The binder, a nanobody, covered a mostly helical surface of a bacterial DUF2489 domain-containing protein, where hydrophobic patches lay among acidic side chains. Nothing here was measured experimentally: structures and binding effects alike were computed predictions.

Target sequence: MKMRHKEYIEKQRKRAANVAIGMLDGSIHYLEGAIELSSLRFEVGLPEDDKDFLAFTGVASEVDHLPIGAPRQYWSQEALYRHEPEIQQSIRWAKKISLSECKSIVARFNA

Starting binder: EVQLVESGGGLVQPGGSLRLSCAASGFTVGFYHESWVRQAPGKGLEWIGRIGVFGKTKYNPSLQSLVTISRDNSKNTLYLQMNSLRAEDTATYYCARLDLTGGRWRYYWGQGTTVTVSS

Backbone model:
């Protein structure tokens, strides 16, 4: 493993831990954080079957129809208002199925 | 190398059924999202549906009563079952692996298999 590759992986792992911490303490919107963790799946030097990142890949996929994060800027205010109840329900669902994986990411990569 | 190879296309009569296969290599289908998309002659791409990491399917509402997507992890293969076929279902059918990066889907495509619905 080259020095630059290992350094990149460590940087991405620290990013993942910081996102997960923010999801747990509420400073990061949980679904935005899940989407970010899903994006980091391929950047953290883990096998394809890692349960923590699979959980967030699954969460990100299940909410891909909702206006979350930057895409909200392209939606009308009426459409955003109509989807807010589903967004809140999705946050509760996502926490129920992935909170332990969120804590695991913090424990694994918060150094 | 990530590869997807579709098969099972051919000529089928109106009202018939057909099952398409998508053999995957270079990755394990059960750990990714996969989709089926089709393109009728002279038309744009039409999304058929998707199966997610959790195994949950989502379908184009206009097609949902006619199609079923499934996955066999032991054969590393994705399937599209199509029923009650009509002439407008004539198209090249593609499977794809989907990576969700930064809130955007990135696709790894197969080569396609052609279905012709004709009497």
């Amino acid at each position: 493993m080259k020095m630059r590759h290992k350094e990149y992986i460590e940087k991405q792992r620290k990013r993942a831990a910081n996102v997960a911490i923010g999801m747990l303490d509420g400073s990061i919107h949980y679904l935005e954080g899940a989407i970010e963790l899903s994006s980091l799946r391929f950047e953290v030097g883990l096998p394809e079957d890692d349960k923590d990142f699979l959980a967030f890949t699954g969460v990100a996929s299940e909410v891909d129809h909702l206006p979350i994060g930057a895409p909200r800027q392209y939606w009308s205010q009426e459409a955003l208002y109509r989807h807010e109840p589903e967004i809140q329900q999705s946050i509760r669902w996502a926490k129920k199925i992935s909170l332990s994986e969120c804590k695991s990411i913090v424990a694994r990569f918060n150094a | 190398e990530v590869q997807l190879v579709e098969s099972g296309g051919g000529l089928v009569q109106p009202g018939g059924s057909l099952r398409l296969s998508c053999a995957a290599s270079g990755f394990t289908v059960g750990f990714y999202h996969e989709s089926w998309v089709r393109q009728a002659p002279g038309k744009g791409l039409e999304w058929i549906g998707r199966i997610g990491v959790f195994g949950k399917t989502k379908y184009n509402p206009s097609l949902q009563s006619l199609v079923t997507i499934s996955r066999d992890n032991s054969k590393n293969t994705l399937y599209l079952q199509m029923n009650s076929l009509r002439a407008e279902d004539t198209a090249t059918y593609y499977c794809a692996r989907l990576d969700l990066t930064g809130g955007r889907w990135r696709y790894y495509w197969g080569q396609g298999t052609t279905v012709t619905v004709s009497s």

Numbering is sequential along each chain, without an antibody scheme. Initially, the binder's CDR1 loop lay against target R41, F42, E48 and L54, CDR2 reached from target W93 and I97 to the acidic E62 and D64, and CDR3 touched target F42 and A60.

## Variant 1

The thing to know about K58→R with L98→R is that the pair strengthened the predicted interaction. Binder K58 had hydrogen-bonded to the backbone of target S61 and E62 and formed a salt bridge with D64. Arginine instead lay against target H65, hydrogen-bonded to it and paired with E86, perhaps helped by its longer reach. Binder R98, like the leucine, made no steady contact, though its contribution could not be separated. This variant became the running best.

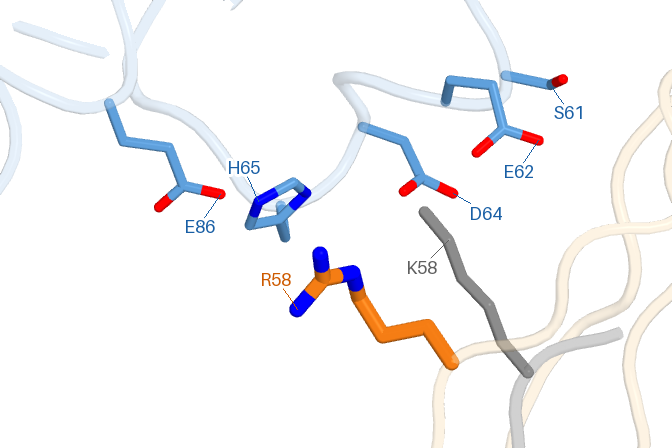
K58→R near target S61, E62, D64, H65 and E86, with the old side chain gray, the new one orange and target residues blue. Dashes in these pictures mark polar contacts in a single prediction; the text counts only contacts that most of the models share.

## Variant 2

Predicted consequence of F54→H with G102→Y: greatly weakened binding. Histidine still touched target G58, W93 and I97 but lost A55 and E62, suggesting that a smaller, polar ring filled this largely hydrophobic patch poorly. Tyrosine rested against target E43 but lacked the glycine's backbone-to-backbone hydrogen bond with target S39. Neither was kept.

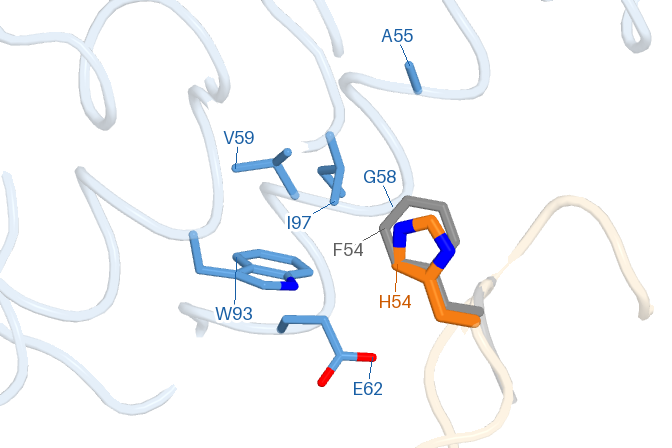
F54→H among target A55, G58, V59, E62, W93 and I97.

## Variant 3

The binder was altered by F31→N and G52→H, and its modelled grip was greatly loosened. No reliable pose emerged, so the new contacts were unknown. Binder F31 had lain against target E48, D49 and L54, a surface that asparagine would probably cover poorly, while binder G52 had only grazed target S61 and E62. The running best stood.

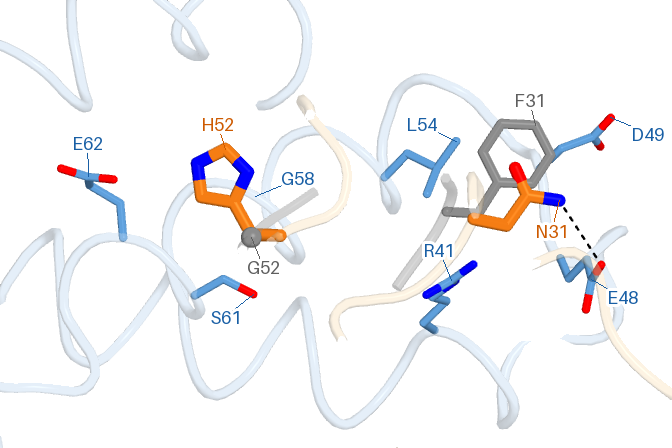
F31→N and G52→H with target R41, E48, D49, L54, S61 and E62.

## Variant 4

The mutant carrying L100→I and G102→P was classified by prediction as strongly affinity-reducing, and was dropped. It could not be placed on the target with confidence. Both original residues had engaged target S39, leucine by packing and glycine through its backbone. Proline's rigid ring and missing amide hydrogen, or isoleucine's branching near the backbone, may have disturbed that arrangement.

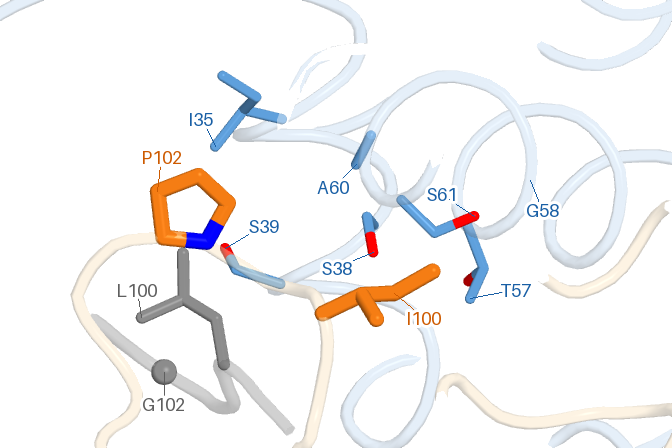
L100→I and G102→P laid onto the earlier design's pose, near target I35, S38, S39, T57 and A60.

## Variant 5

The main point about F31→Y with V53→G is that they greatly weakened the computed interaction. The pose was again uncertain. Glycine removed a side chain that had covered target L54, T57 and G58, and tyrosine added a hydroxyl where the binder's ring had met target E48, D49 and L54. Either could have been responsible, and both were discarded.

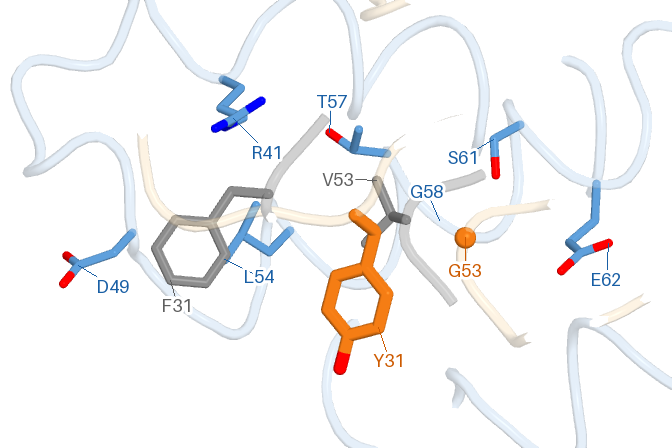
F31→Y and V53→G with target R41, D49, L54, T57, G58 and S61.

## Variant 6

Expected consequence of T28→H with D99→F: weakened binding. Binder T28 had hydrogen-bonded to target E48, which histidine only brushed. Phenylalanine lay against target F42, as the aspartate had. Elsewhere, binder T101 gained a hydrogen bond to target E43, while binder Y32 lost its packing with target R41, possibly displaced by the added bulk. The running best was unchanged.

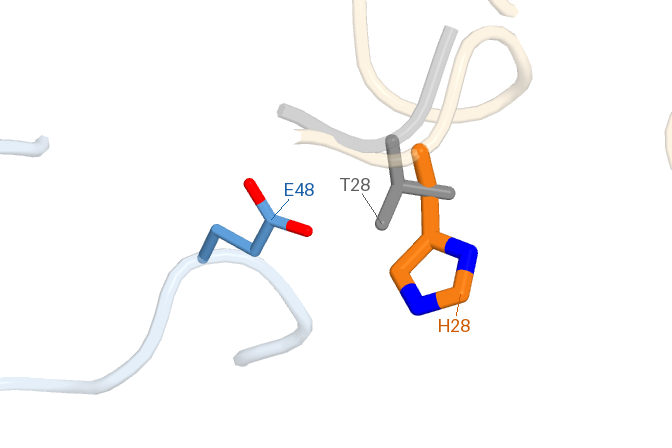
T28→H beside target E48.

## Variant 7

The binder was altered by R50→H and G52→H, which loosened its predicted grip. Binder R50 had formed salt bridges with target E62 and D64 and hydrogen-bonded to the nearby backbone; the shorter, mostly neutral histidine held no steady contact. Binder H52 met target S61 and hydrogen-bonded to E62. Binder K56 and R58 also paired with target E62, but R58 left target H65. The gains apparently fell short of the losses, and the pair was dropped.

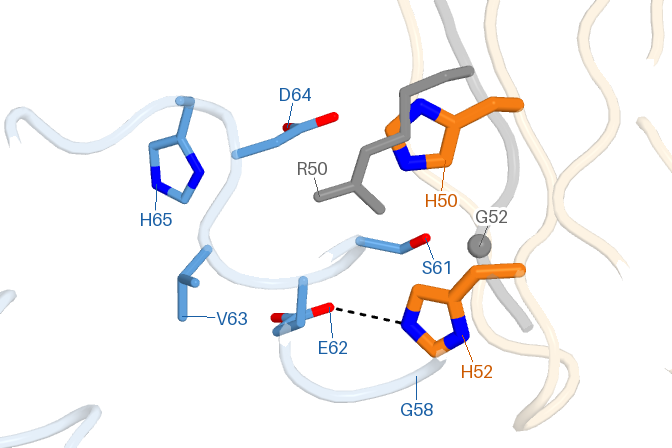
R50→H and G52→H with target G58, S61, E62, D64 and H65.

## Variant 8

Mutant: T28→H with G102→S; predicted classification: roughly affinity-neutral. Histidine again gave up the hydrogen bond to target E48. Serine preserved the backbone bond with target S39 and added a hydrogen bond to E43. The two effects may have cancelled, or both may have been small. The running best stayed in place.

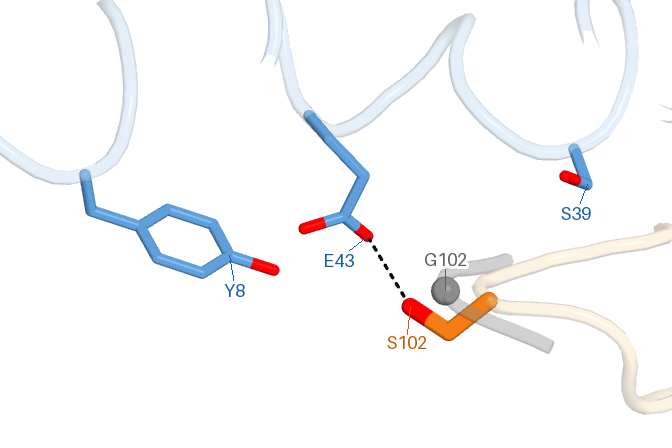
G102→S near target Y8, S39 and E43.

## Variant 9

The thing to note about D99→A with G102→L is that they weakened the modelled interaction. Alanine still touched target F42, and leucine kept the backbone bond with target S39 while reaching E43. These contacts did not explain the decline, although both variants that removed binder D99 had fared worse. Neither replacement was retained.

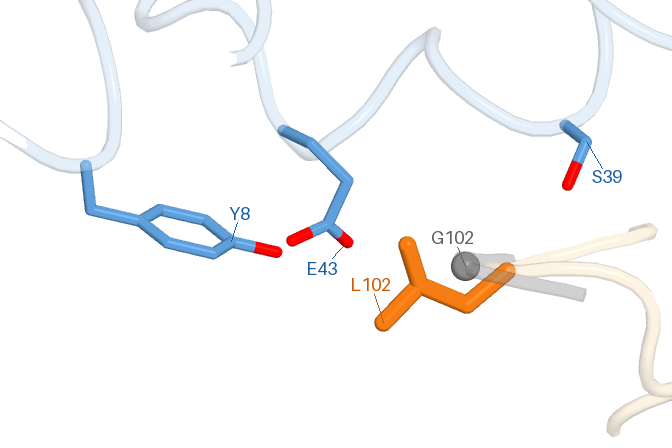
G102→L near target Y8, S39 and E43.

## Variant 10

Computed consequence of F31→S with H33→Q: weakened binding. Serine kept the backbone hydrogen bond to target R41 but lost the ring's packing against E48, D49 and L54. Glutamine stayed against target S61 and added a hydrogen bond to D64, while binder R58 lost its bonds to target H65 and E86. The missing ring was a plausible cost, and the variant was set aside.

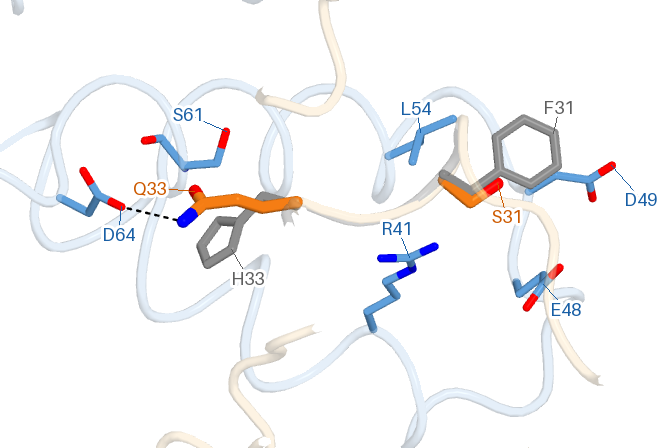
F31→S and H33→Q with target R41, E48, D49, L54, S61 and D64.

## Variant 11

The binder was altered by H33→Q and G102→R, and its predicted grip was thereby tightened. Glutamine again added a hydrogen bond to target D64. Arginine retained the backbone pairing with target S39, hydrogen-bonded to Y8 and lay along E43, an acidic neighbour suited to its positive charge. Both entered the running best. Glutamine's presence here suggested that F31→S had been the liability in the previous variant.

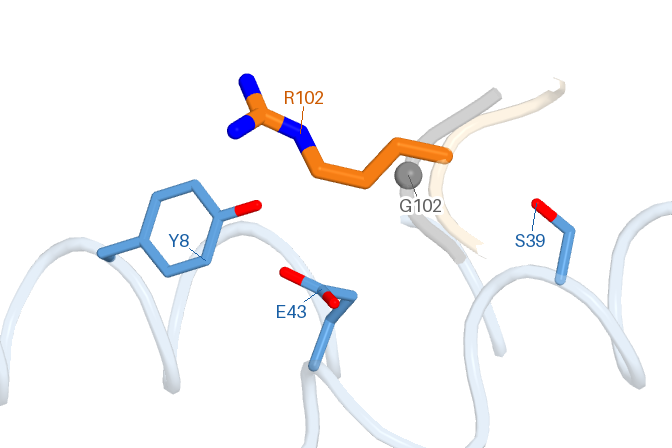
G102→R near target Y8, S39 and E43.

## Variant 12

The mutant combining R50→T and R58→H was computed to be affinity-reducing. Threonine lost the salt bridge with target D64 and the hydrogen bond to the S61 backbone. Histidine only skimmed target E62 and H65, where arginine had bonded to H65 and E86. Shortening two positive side chains probably left this acidic region poorly engaged. Neither was carried forward.

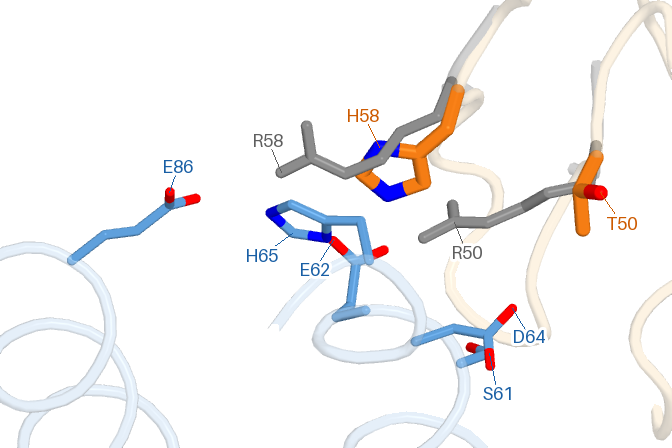
R58→H and R50→T with target S61, E62, D64, H65 and E86.

## Variant 13

The thing to know about T28→K with K56→N is that they left the predicted interaction about as it was. At binder position 28, lysine traded hydrogen bonds with target E48 for simple packing. At 56, asparagine stayed against target E62 and added a hydrogen bond. Both positions appeared to have some latitude, although offsetting effects were possible. The running best did not change.

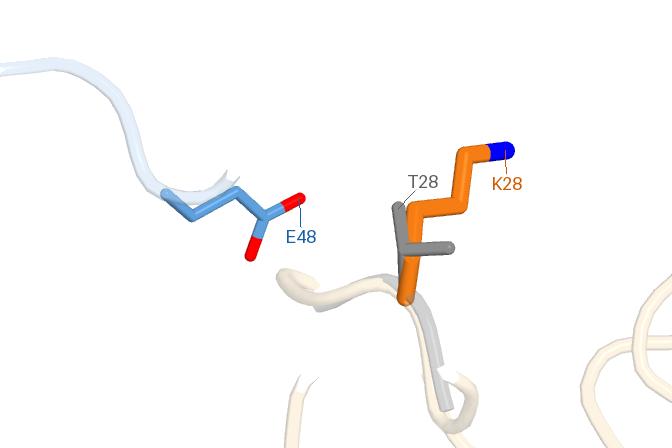
T28→K beside target E48.

## Variant 14

Modelled consequence of Y32→Q with T101→I: much weaker binding. Binder Y32 had nestled against target R41, F42 and E48 and hydrogen-bonded to E48, whereas glutamine scarcely reached the surface. Isoleucine gained contact with target F42, but binder R97 came close to the like-charged target R41, and binder R58 left target H65. Losing the tyrosine seemed the likelier cause, though it was not tested alone. The pair was rejected.

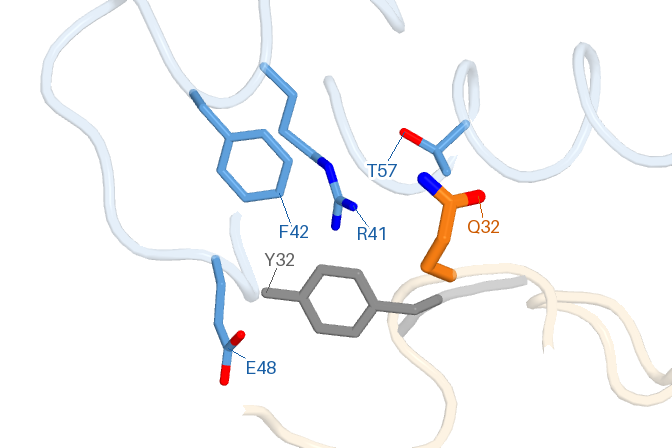
Y32→Q with target R41, F42, E48 and T57.

## Variant 15

The binder was altered by F31→G and Q33→E. Its expected grip was thereby greatly loosened. Glycine kept only the backbone hydrogen bond to target R41, losing all of the ring's packing. Glutamate hydrogen-bonded to target S61 but set a negative charge beside D64, where glutamine's amide had offered a hydrogen bond. Lost packing and repulsion probably compounded each other, and the running best stood.

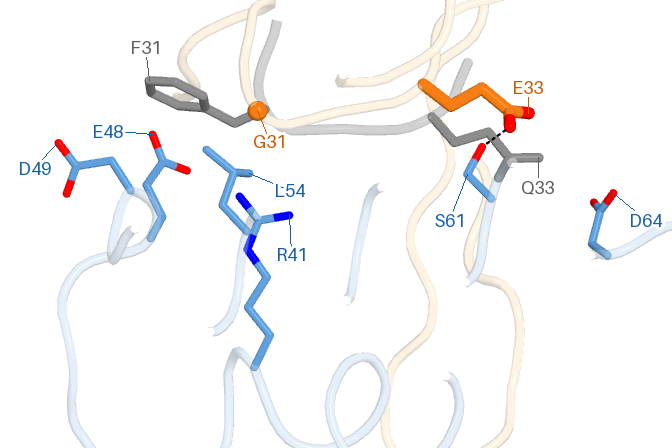
F31→G and Q33→E with target R41, E48, D49, L54, S61 and D64.

## Variant 16

Mutant: R50→Q with T101→V; predicted classification: affinity-enhancing. Glutamine exchanged the salt bridge with target D64 for a hydrogen bond, holding a partner that histidine and threonine had lost. Valine packed against target F42, which the similarly shaped but polar threonine had hardly touched. Several other hydrogen bonds disappeared, including that from binder R58 to target H65. Better hydrophobic contact may have outweighed them, but neither replacement could be credited alone. Both joined the running best.

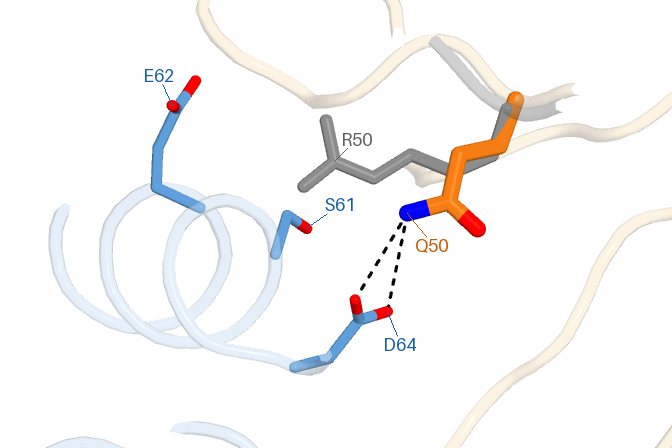
R50→Q near target S61, E62 and D64.

## Variant 17

The main point about R58→S with R98→Y is that they weakened the computed interaction. In the running best, binder R58 rested on target H65, and binder R98 by now formed a salt bridge with target D64. Neither new residue made a steady contact, and binder Q33 also lost its bond to target D64. New hydrogen bonds from binder K56 to target E62 and H65 apparently did not compensate. Both arginines were kept.

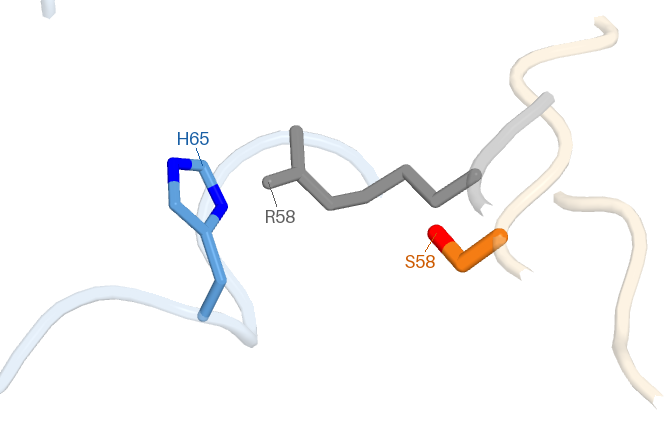
R58→S beside target H65.

## Variant 18

Predicted consequence of F31→V with K56→Y: weakened binding. Valine retained the phenylalanine's partners, target R41, E48, D49 and L54, and tyrosine lay against target E62 as lysine had. The contacts thus offered no clear explanation, although valine's smaller surface or the loss of a positive charge may have mattered. The pair was not adopted.

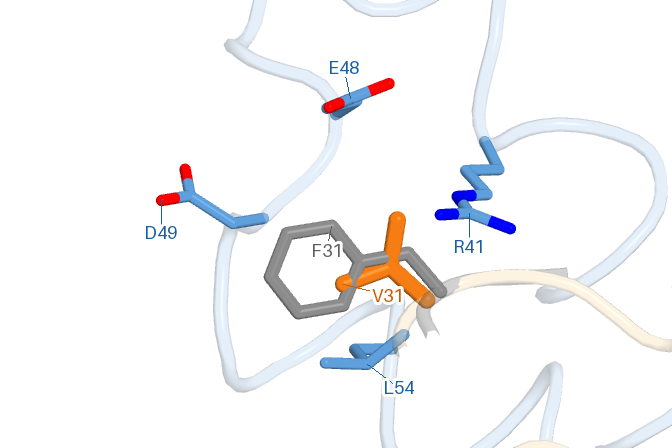
F31→V with target R41, E48, D49 and L54.

## Overall best

Variant 16 was the overall best, with a confidently modelled interface and far better predicted binding than the start. It carried H33→Q, R50→Q, K58→R, L98→R, T101→V and G102→R.

Final binder: EVQLVESGGGLVQPGGSLRLSCAASGFTVGFYQESWVRQAPGKGLEWIGQIGVFGKTRYNPSLQSLVTISRDNSKNTLYLQMNSLRAEDTATYYCARRDLVRGRWRYYWGQGTTVTVSS

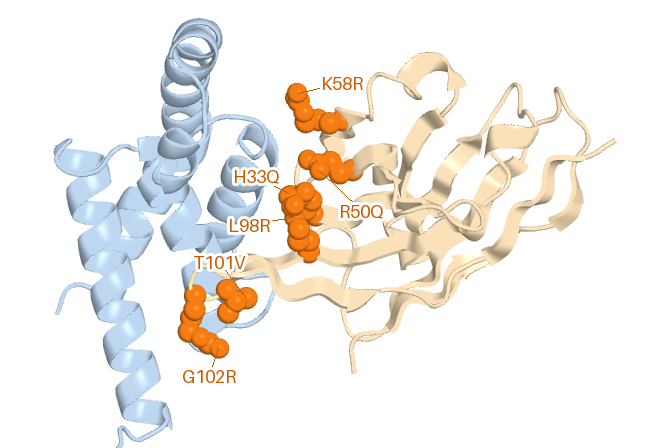
The final complex, with the target pale blue, the binder pale orange and side chains that differ from the start as orange spheres.

## What this target wants

Because replacements came in pairs, preferences at single positions remain inferences. The predictions favored three aromatic residues on the binder: F31 against target E48, D49 and L54; Y32 against target R41, F42 and E48; and F54 against the patch around target W93 and I97. Compact hydrophobic side chains accompanied them, with binder V53 on target L54, T57 and G58, and binder V101 beside D99 on target F42.

Around target D64, they favored hydrogen-bond donors and positive charge, supplied by binder Q33, Q50 and R98, with the long binder R58 reaching target H65. In CDR3, they favored backbone hydrogen bonds from L100 and R102 to target S39, with that arginine paired to target E43. Binder positions 28 and 56 appeared less demanding.

The predictions disfavored variants that shrank the three aromatics, stripped the side chain from binder position 53, replaced binder D99, or left positions 50 and 58 without a steady partner. They also argued against an acid at binder position 33, and against proline or tyrosine at 102, where the backbone bond to target S39 seemed worth preserving.